# Side-chain changes in a minibinder designed against DndE

The starting design was a helical minibinder of 91 residues, modelled against the DNA sulfur modification protein DndE. All structures and binding effects described here were model predictions, and experiments might show something different.

Target sequence: MGFRLKTSIQTKEIFEELGSRMNLKPFALCKLAISISLSNSEPIENYESIDNNGLELNRQTITNQYDTLFKTLLEQHAGRHLSDDEYFPNQVKLHIDRGALMLKNRYNYSSNLEHFITQIVQENNNL

Starting design: GKFLKKIIKEAIKIVKKLIKELKDIKFKDPEQRRNLKELLKILEDFFDDFDKDDDDDDEKLQEYLEELLLFIQMLKVVKKRIKEAEKKDDD

Computed backbone of the complex, before any changes:
Amino acid sequence: MGFRLKTSIQTKEIFEELGSRMNLKPFALCKLAISISLSNSEPIENYESIDNNGLELNRQTITNQYDTLFKTLLEQHAGRHLSDDEYFPNQVKLHIDRGALMLKNRYNYSSNLEHFITQIVQENNNL
Amino acid sequence: GKFLKKIIKEAIKIVKKLIKELKDIKFKDPEQRRNLKELLKILEDFFDDFDKDDDDDDEKLQEYLEELLLFIQMLKVVKKRIKEAEKKDDD
């Protein structure tokens, strides 16, 4: 249970589309989704993730060598300590699902990988 | 290929610019200092691996690009957190 999470069906469909169009692997899309979601200051607890019927992913393959970094960044975003269960799978799943939608929105205005990278880099979530 | 390598080099320039901006900031919060320090160590290892790797394999280059995009977003998150802390303390 603490080693796996399941995304929403929406996230599965988004990752299948983006992966096919940009040649990005699902685990890379997970990492990007988490990082983009962290740039959104809205508390992640306000995000309504409606299901667990999408991709099943292992903790080690999602975070790999970045697990400690991700936990720290999620705690900074939350403004408090997260227990291991609150961190994974609970908040990581929410950040993946929120981030997947954010990635899809950015990609809809892009026609290639270079334009997509530029949009991600140029968006300033500090304000 | 050469297209991916060009994109990677441009992403590296962005990462180095963000690092330079962050190194000039004095951190009051020990947790923020630690988070930046850990991220910079990961980046140093990444740059060392990339500089030593003369492989034009598209799969490997794609992996480097995916990590660089992650680093850019993480550095932006750290920068935002630091700016929020400074604004609160400075009036």

The binder's third helix formed most of the interface, with L70, F71 and M74 gathered around target Y66 and F70. The first helix leaned against target I117 and V121, and the second reached target Y66 and T72. Below, residues belong to the binder unless assigned to the target.

## I to R at position 7 and R to F at position 81

I7, in the first helix, rested on target I117, while R81, in the third, hydrogen-bonded to the backbone of target Q76. The double mutant was predicted to bind more tightly and became the running best. R7 kept its predecessor's contact and added a salt bridge to target E114, while F81 lay against target L73, Q76 and H77. Charge pairing, aromatic packing or both may have helped.

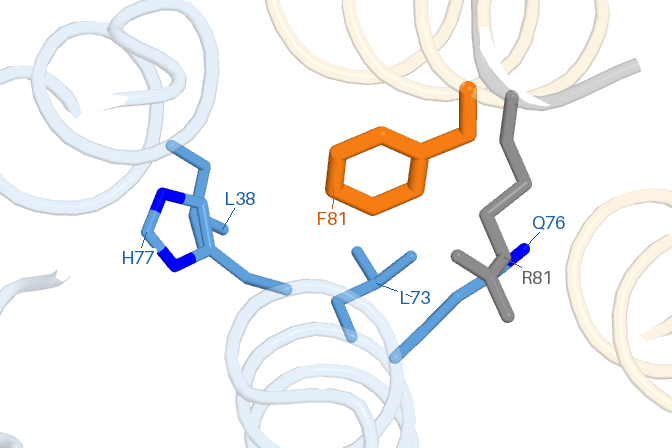
R to F at position 81 near target L38, L73, Q76 and H77, with the old side chain gray, the new one orange and target residues blue. Each close-up shows one of several predicted models, with close polar atoms joined by dashes; the description keeps to bonds found in a majority of the models.

## L to F at position 39

L39, in the second helix, touched target L69. The predicted effect was strongly negative, and leucine stayed. F39 reached target Y66 as well, but its ring may have been too bulky to fit without disturbing its neighbors.

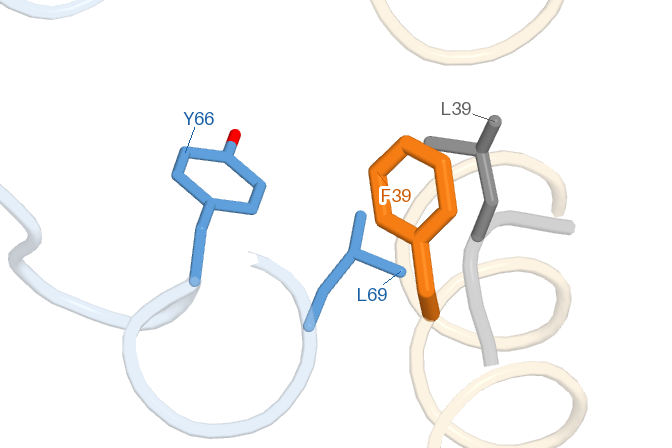
L to F at position 39, beside target Y66 and L69.

## M to L at position 74

M74 sat against target L69 and F70. Leucine outperformed it in silico and was carried forward. L74 met target S35, Y66 and F70, suggesting that a branched, less flexible side chain suited this partly aromatic patch.

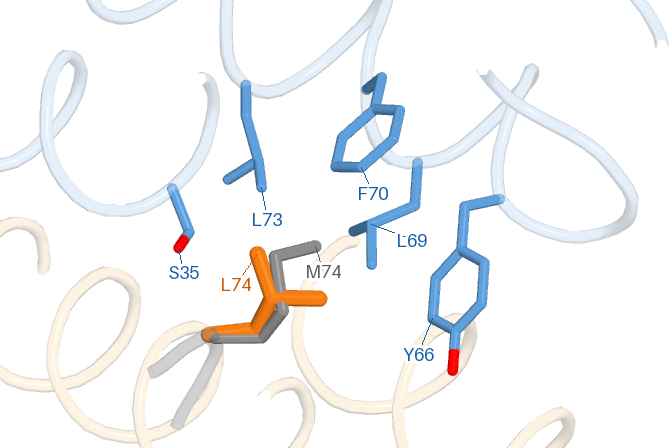
M to L at position 74, among target S35, Y66, L69, F70 and L73.

## L to A at position 4, Q to L at 62, L to K at 70 and L to I at 74

In the first helix, L4 grazed target L113. In the third, Q62 hydrogen-bonded to the backbone of target N23, L70 contacted target K31, L32 and Y66, and L74 met target S35, Y66 and F70. The variant came out far behind in the prediction and was dropped. It could not be placed reliably on the target. Burying a lysine near target K31 was a plausible cause, although no mutation was isolated.

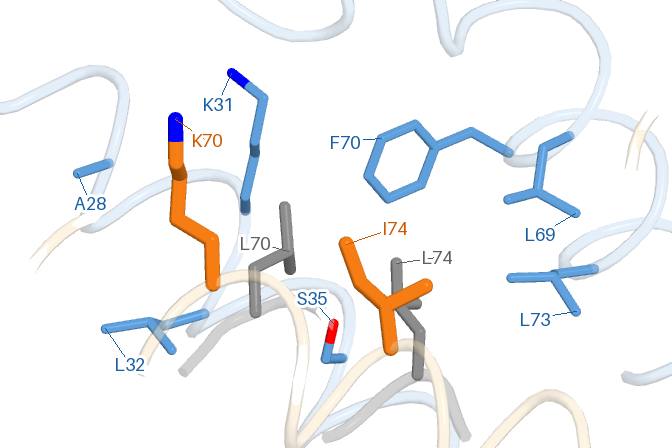
L to I at position 74 and L to K at position 70, with target residues including K31, L32, S35 and F70.

## Q to Y at position 62 and F to W at position 71

Q62 bonded to the backbone of target N23, and F71 leaned on target Y66. This pair was expected to reduce affinity sharply and was not kept. Y62 touched target N23 without the hydrogen bond, while W71 extended to target L69. The lost bond or crowding by either larger side chain could have been responsible.

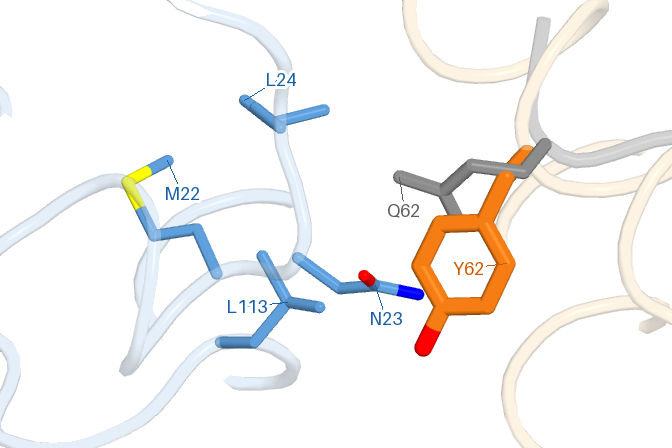
Q to Y at position 62, near target M22, N23, L24 and L113.

## D to N at position 29

D29 lay in a loop with no persistent target contact. Predicted binding was essentially unchanged, so the running best stood. N29 also lacked a partner, which probably made the charge unimportant.

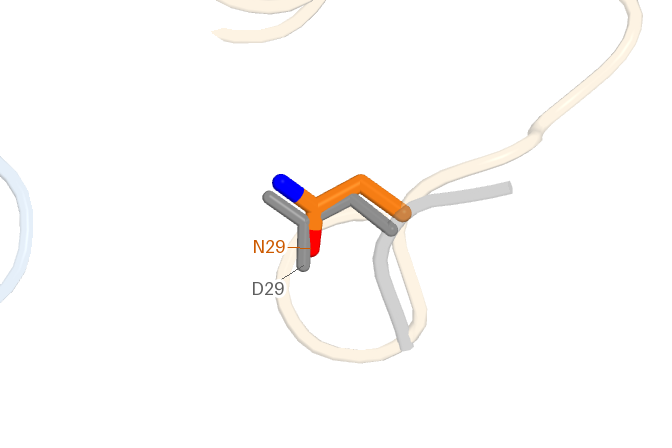
D to N at position 29, with no target residue close enough to draw.

## E to I at position 63

E63, in the third helix, formed a salt bridge with target K25. The mutant came out about level in the prediction and was not adopted. I63 made no lasting contact, implying that the bridge contributed little.

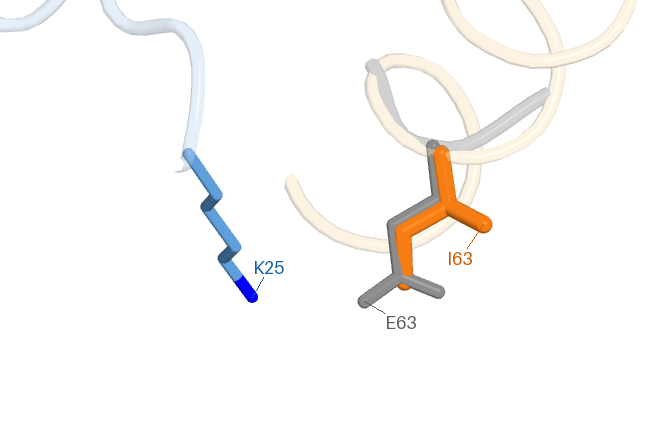
E to I at position 63, beside target K25.

## I to R at position 42, E to P at 63, F to H at 81 and K to I at 83

I42, in the second helix, lay against target Q65 and Y66. In the third, E63 paired with target K25, F81 covered target L73, Q76 and H77, and K83 brushed target L127. The combination underperformed badly in silico and was discarded. R42 hydrogen-bonded to target Y66, H81 retained only target Q76, and P63 and I83 had no regular partners. Lost hydrophobic packing or a helix distorted by proline might explain the decline.

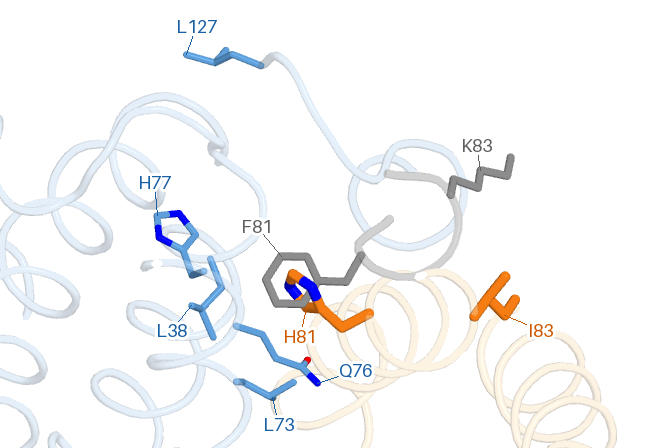
F to H at position 81 and K to I at position 83, with target L38, L73, Q76, H77 and L127.

## L to F at position 69

The binder's L69, in the third helix, contacted target I117 and I120. Phenylalanine was expected to enhance affinity and entered the running best. F69 held both contacts and added target V121, probably covering this hydrophobic surface more fully. The gain came even though R7 lost its salt bridge.

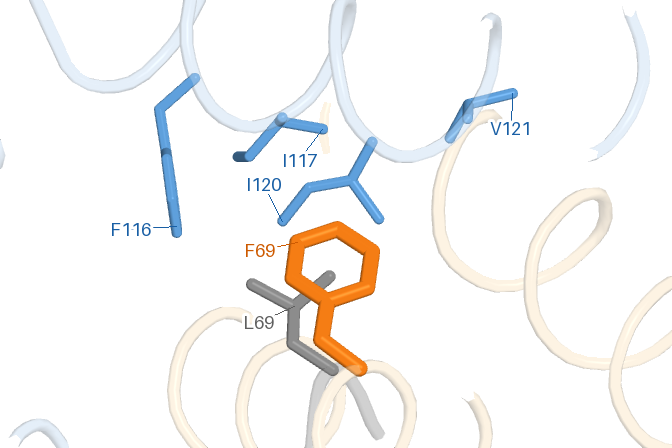
L to F at position 69, near target F116, I117, I120 and V121.

## F to Y at position 3

F3, in the first helix, rested on target E114 and I117. The mutant was predicted to bind more weakly and was set aside. Y3 hydrogen-bonded to target E114 but left target I117, apparently a poor exchange for nonpolar packing.

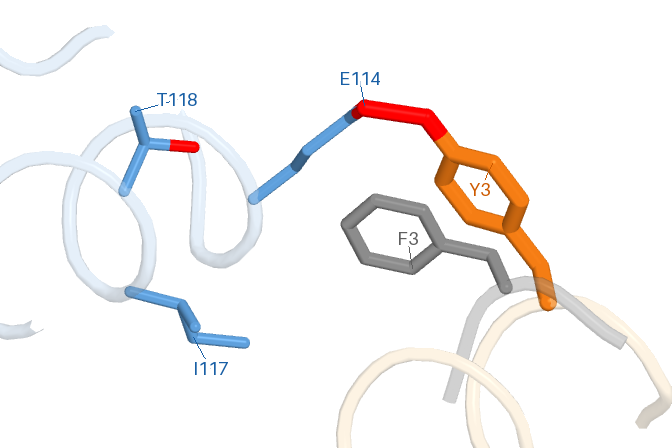
F to Y at position 3, beside target E114, I117 and T118.

## E to L at position 38

E38, in the second helix, touched target L69. The predicted effect was negligible, and glutamate remained. L38 added target T68, but that extra packing seemed to offer no net benefit.

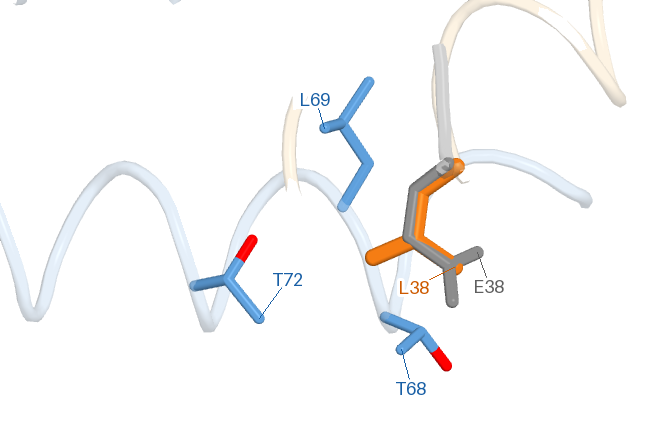
E to L at position 38, near target T68, L69 and T72.

## I to V at position 25

The loop residue I25 had no consistent contact with the target. Valine fell far behind in the prediction and was rejected. V25 had none either, so its own contacts did not explain the result. F3 and R7 both lost target I117, perhaps reflecting a shift within the binder.

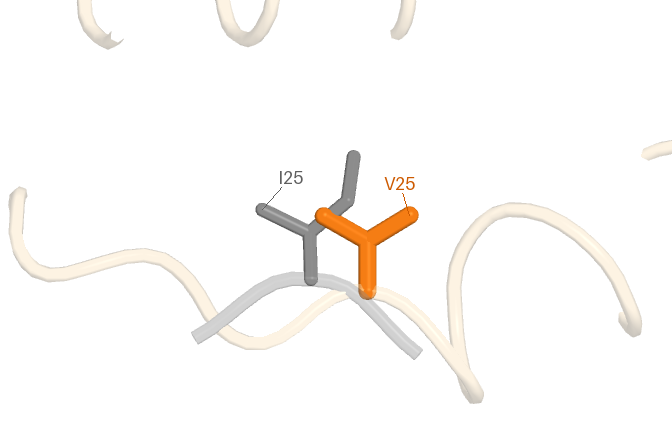
I to V at position 25, with no target residue within drawing range.

## R to K at position 7, I to L at 42, E to D at 66 and E to F at 67

R7 touched target I117 and hydrogen-bonded to target T118, while I42 met target Q65, Y66 and L69. In the third helix, E66 lay on target L24, and E67 hydrogen-bonded to target Q65 and Y66. The variant was predicted to bind far more weakly and went no further. No dependable bound arrangement emerged, leaving the cause unresolved, though several contacts may have been disturbed at once.

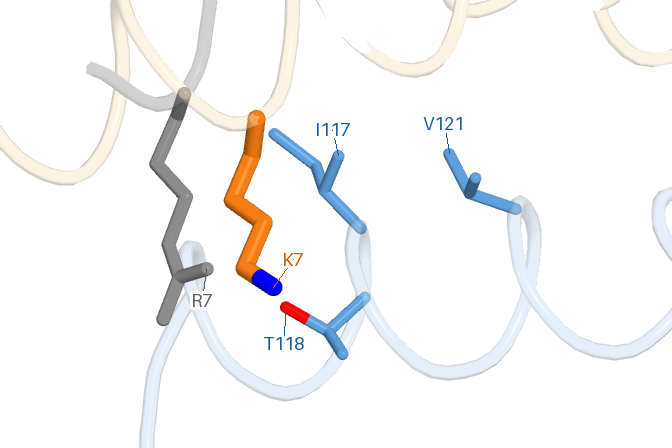
R to K at position 7, near target I117, T118 and V121.

## E to Q at position 21, E to T at 31, R to K at 34 and N to G at 35

E21, in the first helix, had no stable target partner. In the second, E31 sat near the like-charged target E75, R34 skimmed target T72, and N35 hydrogen-bonded to target T72 and Q76 while touching target L73. The set came out ahead in the prediction, and all four mutations were kept. Q21 grazed target L127, the backbone of T31 bonded to target Q76, and K34 settled against target T72, to which E38 gained a hydrogen bond. G35 made only glancing contacts. Relief of charge repulsion or a closer fit of the helix may have contributed, but the trial could not separate the mutations.

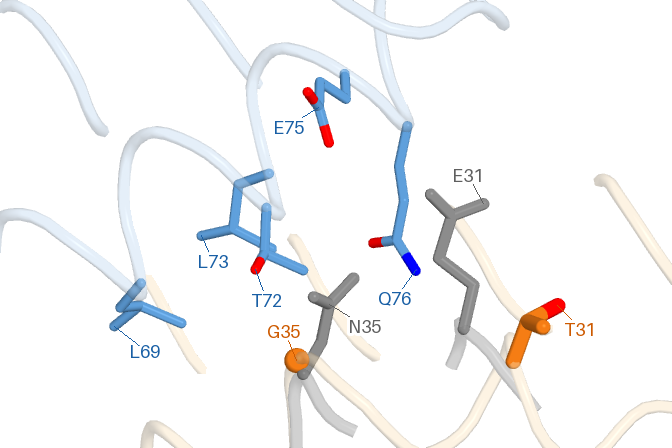
N to G at position 35 and E to T at position 31, with target L69, T72, L73, E75 and Q76.

## E to D at position 67

E67 hydrogen-bonded to target Q65 and Y66. Expected affinity hardly moved, and the running best was retained. The shorter D67 only brushed target Y66, suggesting that those bonds were dispensable.

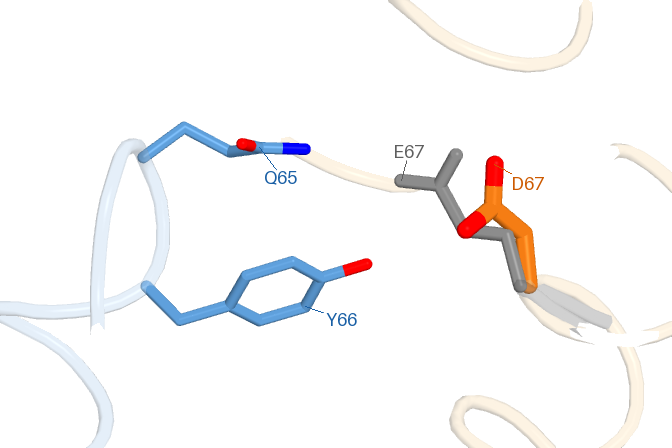
E to D at position 67, beside target Q65 and Y66.

## L to Y at position 65

L65, in the third helix, pressed against target I117. Tyrosine underperformed in silico and was not kept. Y65 made only faint contact with target E114, while F3 and R7 lost target I117. The larger, more polar ring may have displaced the first helix.

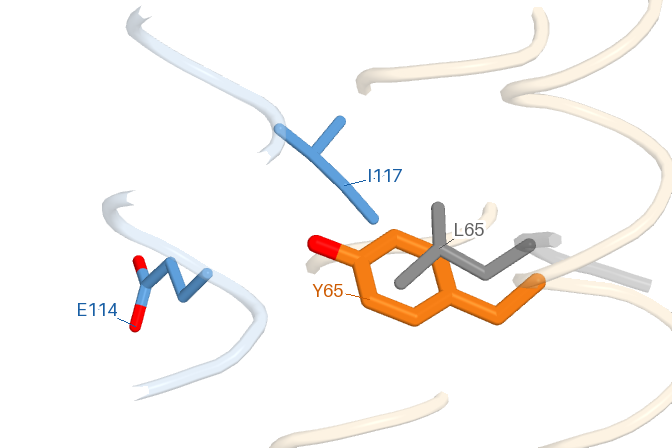
L to Y at position 65, near target E114 and I117.

## The resulting design

The best design overall carried R7, Q21, T31, K34, G35, F69, L74 and F81. It was predicted to bind far more tightly than the starting design, with a confidently modelled interface.

Final sequence: GKFLKKRIKEAIKIVKKLIKQLKDIKFKDPTQRKGLKELLKILEDFFDDFDKDDDDDDEKLQEYLEELFLFIQLLKVVKKFIKEAEKKDDD

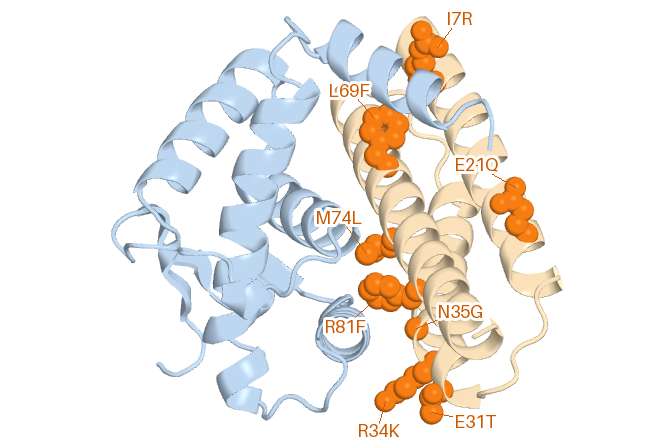
The final complex, with the target pale blue, the binder pale orange and side chains that differ from the start as orange spheres.

## What the predictions favored

The predictions favored a hydrophobic face on the third helix, with side chains sized to each site. The clearest preferences, each tested alone, were leucine at position 74 against target S35, Y66 and F70, and phenylalanine at position 69 against target I117, I120 and V121. L70 and F71 also packed around target Y66, while F3 and L65 covered target I117. R7, F81 and an uncharged residue at position 31, near target E75, were favored only within groups of mutations. The polar contacts of E63 and E67 appeared to matter little.

The predictions argued against phenylalanine at position 39, tyrosine at positions 3 or 65, and shortening I25 to valine, even though it lay away from the target. More tentatively, since these came in combinations, they disfavored positive charges at positions 42 and 70, proline within the third helix, and replacement of the hydrogen-bonding Q62.